A site built mostly from β-strands poses an awkward chemical problem. Its exposed backbone groups and its charged, polar and nonpolar side chains lie close together, so a binder has to cover the greasy parts while compensating any polar group it strips of water. The target here, a bacterial DUF1653 domain-containing protein, presented such a site to a nanobody (VHH). All structures and binding outcomes below were predicted by computation, and none was measured.

Target sequence: MVHREMSTIKPGIYKHYKNKNYKVLCEATHSESGETVVVYQCLYGDNSIWVRPKEMFLELVAVDGIKIPRFAYVSAVDEK

Starting nanobody: DVQLVESGGGLVQAGGSLRLSCAASGFTYDSYYDYWGRQAPGKGREWVSGIQSDLGDTAYASSVKGRFTISRDNAKNTLYLQMNNLKPEDTALYYCARIDYSDNSTTIRYWGQGTQVTVSS

Predicted complex (target, then binder):
Amino acid sequence: MVHREMSTIKPGIYKHYKNKNYKVLCEATHSESGETVVVYQCLYGDNSIWVRPKEMFLELVAVDGIKIPRFAYVSAVDEK
Amino acid sequence: DVQLVESGGGLVQAGGSLRLSCAASGFTYDSYYDYWGRQAPGKGREWVSGIQSDLGDTAYASSVKGRFTISRDNAKNTLYLQMNNLKPEDTALYYCARIDYSDNSTTIRYWGQGTQVTVSS
């Protein structure tokens, strides 16, 4: 079994492989499963907030036979 | 103006090792995803390994996991693929590619010309 080293998600703007942008807000712990989830907000449409297991957020997806990031870091957000 | 140039291919006996290099030049952005692909004679292109610029997260095709290691030297703007325990089925044209995410409105993909790896048994 090969482990992918999973560092803390860098907050900022991310691009989904379908070319939509999202703002990653934080990581959270799912209270029942103990699984780490990524909390992120659509930067289009209704600006809804979603969660996804961290492993699925960081995984590669097959697009035309090539594995590419589901979400790729683009830039930081303005400092707070 | 932008370039990806592979080197380090060649003829090697089964069980041997090679290290491929991909020199990147002319790129002005720092948010990208680099990967190696390969194409064997008579076959389609196969994704081999990728590495993200910011987090350094790496991933491998199951066929090469444990034998190949992707790495990157940011100071030299060079991507590497260390290939150990090579097998005849690893024979292919190996190419590097970059997906550039720095433009919020578009995603641009770049490819090199490739370097031939031939593994004899």

Residues are numbered sequentially along each chain, without an antibody numbering scheme. Each round made one substitution in the running best, which at first was the starting nanobody.

## Round 1: Y33I

Binder Tyr33, in CDR1, lay against target Leu60, Lys67, Ile68 and Pro69 and hydrogen-bonded to the Lys67 backbone. Engineered into the running best, Y33I was predicted to loosen binding greatly. The variant could not be placed on the target with confidence and was dropped. Isoleucine is hydrophobic, but it probably could not replace the reach of the ring or its hydrogen-bonding hydroxyl.

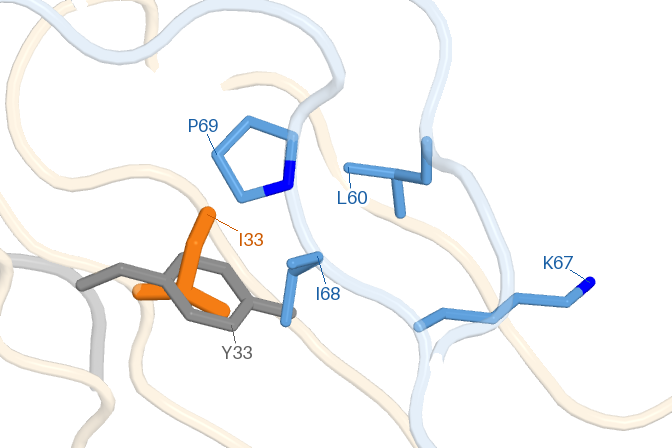
Y33I, with the old side chain in gray, the new one in orange, and target Leu60, Lys67, Ile68 and Pro69 in blue. Here and below, any dashes link polar atoms that lie close in one sampled model; some don't hold up in repeat predictions, and the text doesn't count them.

## Round 2: N104D

N104D put a negative charge on the binder's CDR3, where the Asn104 backbone hydrogen-bonded to target Lys15. Relative to the running best, the variant was expected to bind about the same. Asp104 made no lasting contact with the target, which suggests that the original bond contributed little. Asparagine stayed.

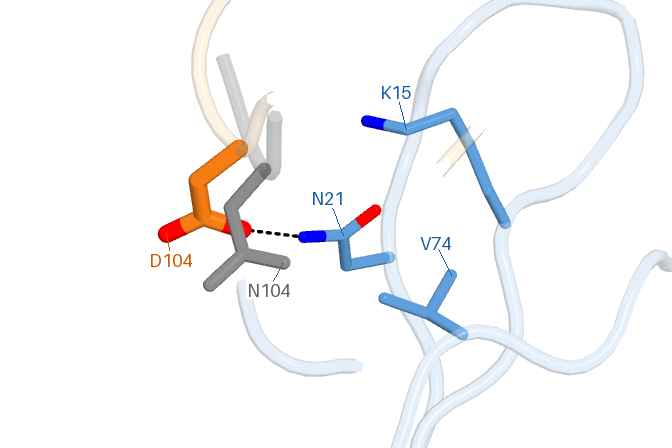
N104D beside target Lys15, Asn21 and Val74.

## Round 3: Y33R

Y33R replaced the binder tyrosine that covered target Leu60 and the stretch from Lys67 to Pro69. The modelled interaction suffered badly, and no reliable binding geometry emerged. Arginine can donate hydrogen bonds, but a flexible cation was probably a poor substitute for an aromatic ring among nonpolar side chains and a lysine. The substitution was discarded.

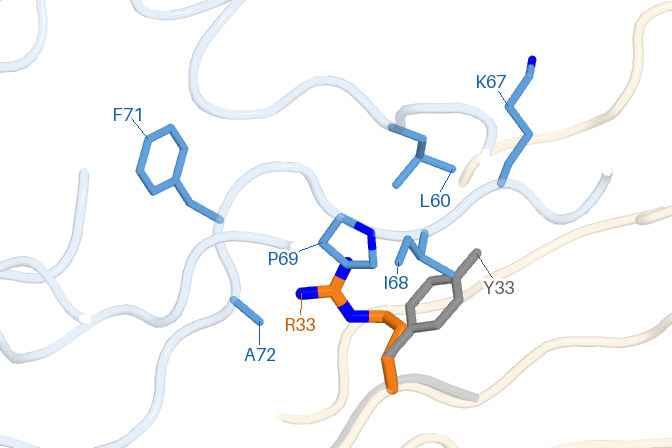
Y33R, laid onto the earlier design's pose, with target Leu60, Lys67, Ile68, Pro69, Phe71 and Ala72.

## Round 4: Q52N

Binder Gln52, in CDR2, rested on target Pro69, and Q52N shortened it by a methylene while keeping the amide. All told, the variant was predicted to bind more weakly. Its placement on the target was uncertain, so the cause can only be inferred: the shorter side chain may have failed to reach the proline. Glutamine was retained.

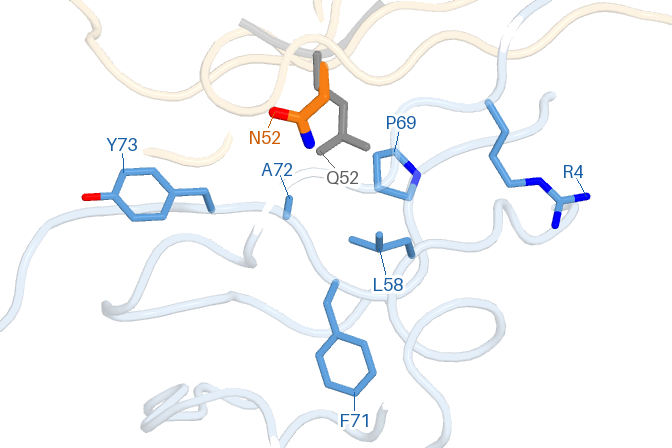
Q52N with target residues including Leu58, Pro69, Phe71 and Tyr73.

## Round 5: T107P

Binder Thr107, in CDR3, formed a hydrogen bond with target Asn19. Introducing T107P tightened the predicted binding, and the variant became the running best. Pro107 gave up that bond and leaned on target Lys15, while the backbone of binder Ser105 gained a hydrogen bond to the same lysine. Proline restricts backbone rotation, so it may have steadied the loop as well as offering a nonpolar surface to the lysine's hydrocarbon stem.

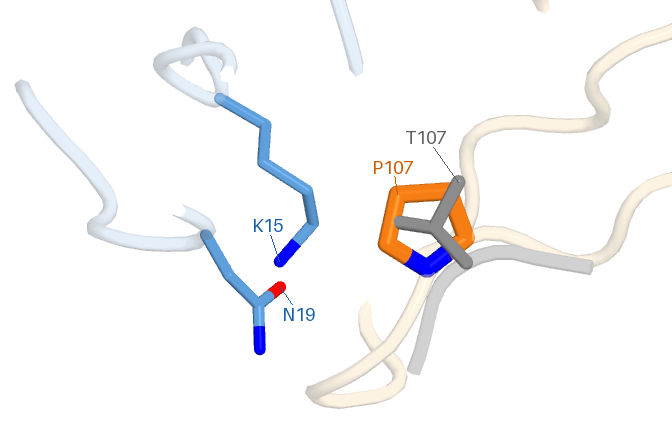
T107P beside target Lys15 and Asn19.

## Round 6: Y101F

Y101F removed the hydroxyl from binder Tyr101, a CDR3 residue that sat against target Lys15 and Ala72. Compared with the running best, the variant was expected to bind worse, and it was set aside. Phe101 kept only the Ala72 contact. Binder Ile99 also parted from target Ile68, and binder Ser105 lost its bond to Lys15. The hydroxyl may have helped position the ring and the surrounding loop, although it had no modelled hydrogen bond to the target.

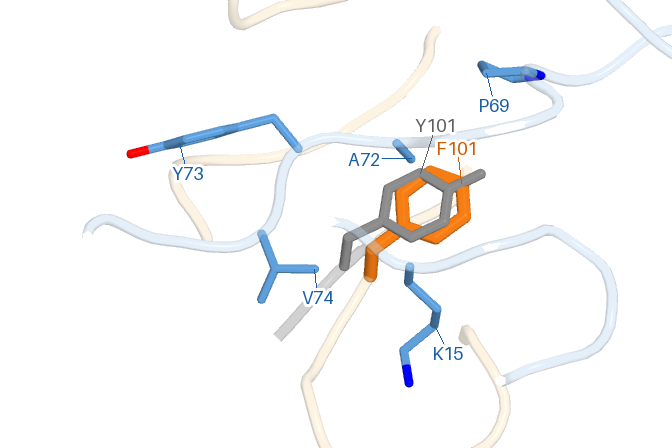
Y101F among target Lys15, Pro69, Ala72, Tyr73 and Val74.

## Round 7: S105T

S105T added a methyl group to binder Ser105, the CDR3 residue whose backbone bonded to target Lys15. The computed interaction was essentially unaffected. Thr105 made the same bond, presumably because a backbone contact asks little of the side chain. The running best kept serine.

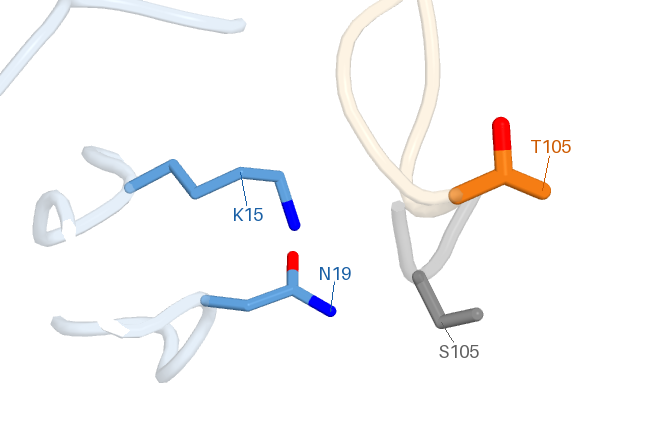
S105T near target Lys15 and Asn19.

## Round 8: Y33M

Y33M put methionine in place of binder Tyr33, which now touched target Lys67, Ile68 and Pro69 and still bonded to the Lys67 backbone. Overall, the variant was predicted to bind far more weakly. It had no dependable pose and was rejected. Branched, charged and flexible nonpolar replacements had all fared alike, suggesting that this spot needs tyrosine's flat ring, its hydroxyl, or both.

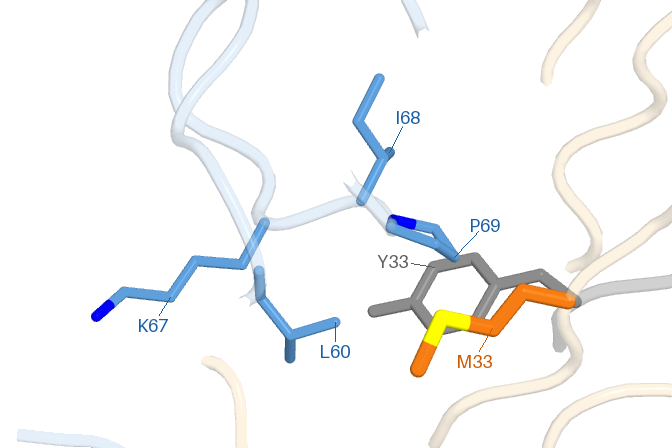
Y33M with target Leu60, Lys67, Ile68 and Pro69.

## Round 9: D103I

Binder Asp103, in CDR3, hydrogen-bonded to target Ser75. Built into the running best, D103I strengthened the modelled binding and was carried forward with T107P. The Ile103 backbone bonded to target Lys15 and Asn21, and binder Ser31 gained a bond to the backbone of target Val74. Because the new contacts at 103 ran through the main chain, isoleucine may have helped by favoring an extended loop shape, or by removing a charge that was costly to shield from water.

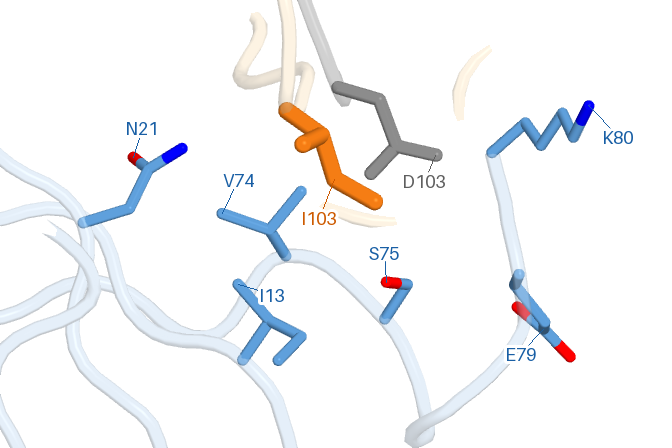
D103I with target residues including Ile13, Asn21, Val74 and Ser75.

## Round 10: D54Y

D54Y placed an aromatic ring in the binder's CDR2. Asp54 lay against target Tyr73 there, and no longer showed the salt bridge to target Lys10 seen in the starting design. Against the running best, the variant was expected to bind about equally well. Tyr54 touched Lys10 and Tyr73 and hydrogen-bonded to the lysine, but the cost of accommodating a large ring may have offset these contacts. It was not adopted.

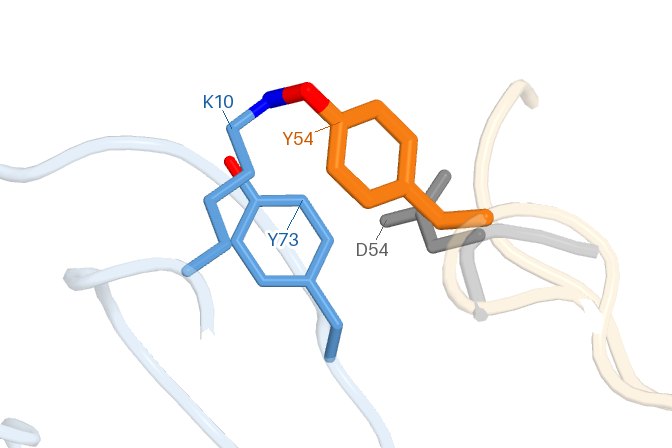
D54Y beside target Lys10 and Tyr73.

## Round 11: S105N

S105N put an amide side chain on binder position 105, where serine reached target Lys15 through its backbone. The predicted interaction hardly changed, and serine stayed. Asn105 only grazed target Lys15 and Asn19, while binder Asp57 picked up a hydrogen bond to target Ser7. Either these changes balanced or neither mattered much.

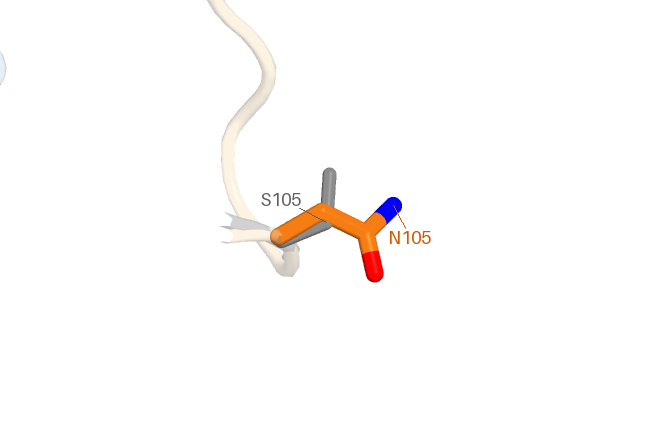
S105N, with no target residue close enough to be drawn.

## Round 12: D54V

D54V exchanged binder Asp54, still resting on target Tyr73, for a small branched hydrocarbon. On balance, the variant was predicted to bind more strongly, and it became the running best. Val54 nestled against target Lys10 and Tyr73, and neighboring binder Leu55 also reached Tyr73, although binder Ser31 lost its bond to the target Val74 backbone. Tyrosine at 54 had touched the same residues without benefit, so the gain probably reflected a compact nonpolar fit more than loss of the charge alone.

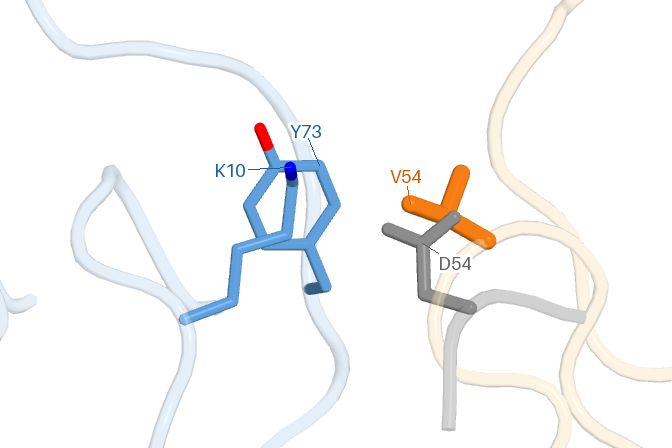
D54V beside target Lys10 and Tyr73.

## Round 13: Y101W

Y101W enlarged the binder ring that lay against target Lys15 and Ala72. Placed in the running best, it sharply loosened the computed binding and was dropped. Trp101 held Ala72 but not Lys15. Binder Ile99 left target Ile68 and binder Thr106 lost a hydrogen bond to target Asn19, though binder Ile103 gained contact with target Val74. Phenylalanine had caused similar losses, so the seating of CDR3 seemed to depend on tyrosine's particular shape and polarity.

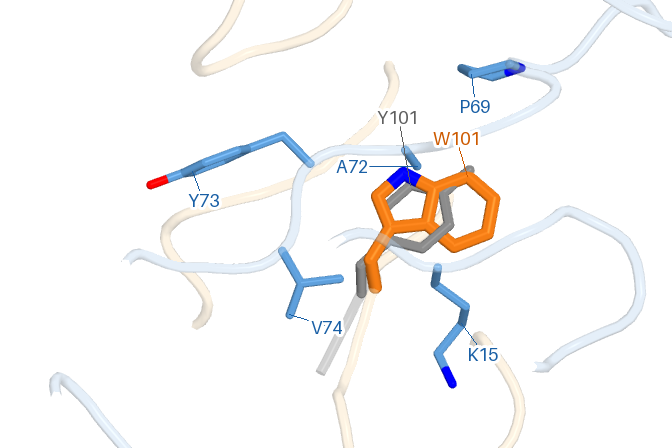
Y101W among target Lys15, Pro69, Ala72, Tyr73 and Val74.

## Round 14: N104D

N104D recurred in a CDR3 that now carried Ile103 and Pro107, and in which binder Asn104 had no persistent target contact. Relative to the running best, predicted binding was again about the same. Asp104 found no stable partner either, consistent with a side chain that sits outside the interface. The substitution was not kept.

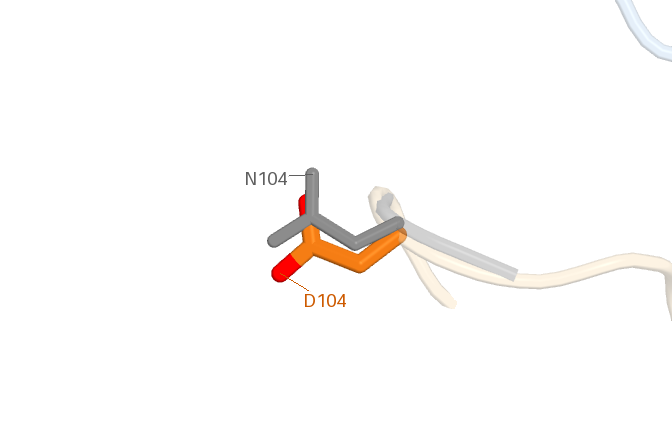
N104D, with no target residue near enough to appear.

## Round 15: S31E

S31E lengthened and charged binder Ser31, a CDR1 residue that bonded to the backbone of target Tyr73 and touched Val74. The modelled interaction suffered, so serine remained. Glu31 lay against Tyr73 and Val74 but lacked the hydrogen bond. A short hydroxyl probably suits this stretch of backbone better than a long carboxylate, which cannot donate a hydrogen bond and is costly to desolvate.

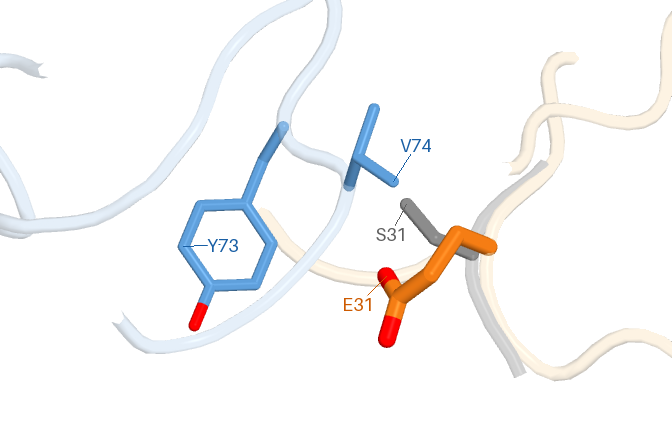
S31E beside target Tyr73 and Val74.

## Round 16: S105Y

S105Y introduced a bulky ring at binder Ser105, whose backbone still bonded to target Lys15. All told, the variant was expected to bind much as before, and it was not adopted. Tyr105 merely brushed target Lys15 and Asn19. As with asparagine, the backbone bond disappeared at no evident cost, which suggests that it carried little weight.

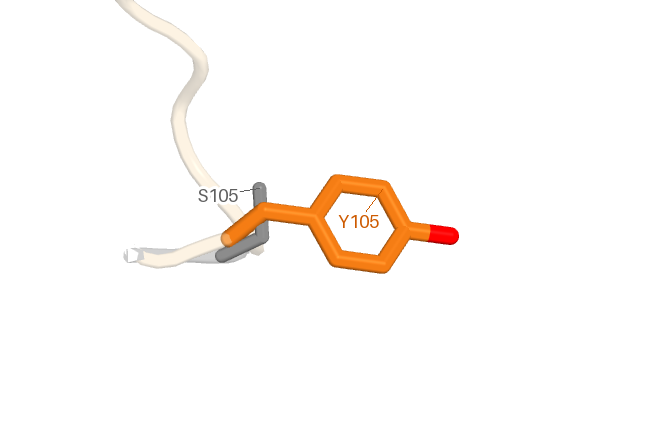
S105Y, with no target residue within drawing distance.

## The resulting design

The overall best was the round 12 variant, carrying T107P, D103I and D54V. It was predicted to bind far better than the starting nanobody, and its interface was modelled with confidence.

Final nanobody: DVQLVESGGGLVQAGGSLRLSCAASGFTYDSYYDYWGRQAPGKGREWVSGIQSVLGDTAYASSVKGRFTISRDNAKNTLYLQMNNLKPEDTALYYCARIDYSINSTPIRYWGQGTQVTVSS

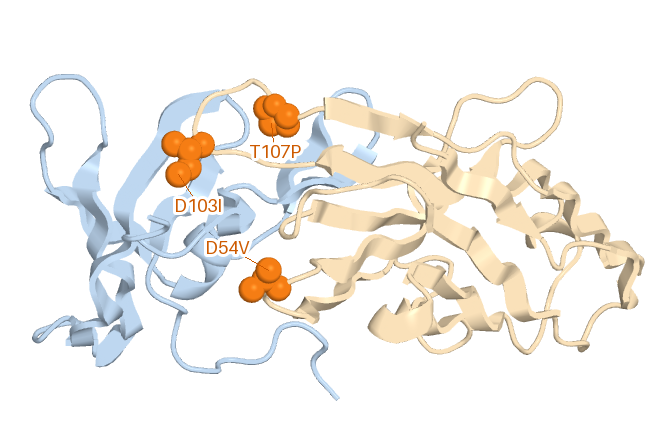
The whole final complex, with the target in pale blue, the binder in pale orange and the side chains that differ from the start as orange spheres.

## What this target wants from a binder

The predictions favored tyrosine at binder position 33, covering target Lys67 to Pro69, and at 101, against target Lys15 and Ala72. They also favored a small hydroxyl at 31 for the target Tyr73 backbone, and glutamine's length at 52 for Pro69. Binder Tyr35, Trp47, Ala59 and Ile99 covered the nonpolar patch of target Leu60, Ile66 and Ile68, but were never varied.

The predicted gains came from nonpolar residues: a compact valine at 54 against target Lys10 and Tyr73, and isoleucine at 103 and proline at 107 in a CDR3 that met target Lys15 largely through its backbone. Binder positions 104 and 105 tolerated every substitution tried and rewarded none.

The predictions argued against nonaromatic residues at 33, either trimming or enlarging Tyr101, a shorter amide at 52, and a long acidic side chain at 31.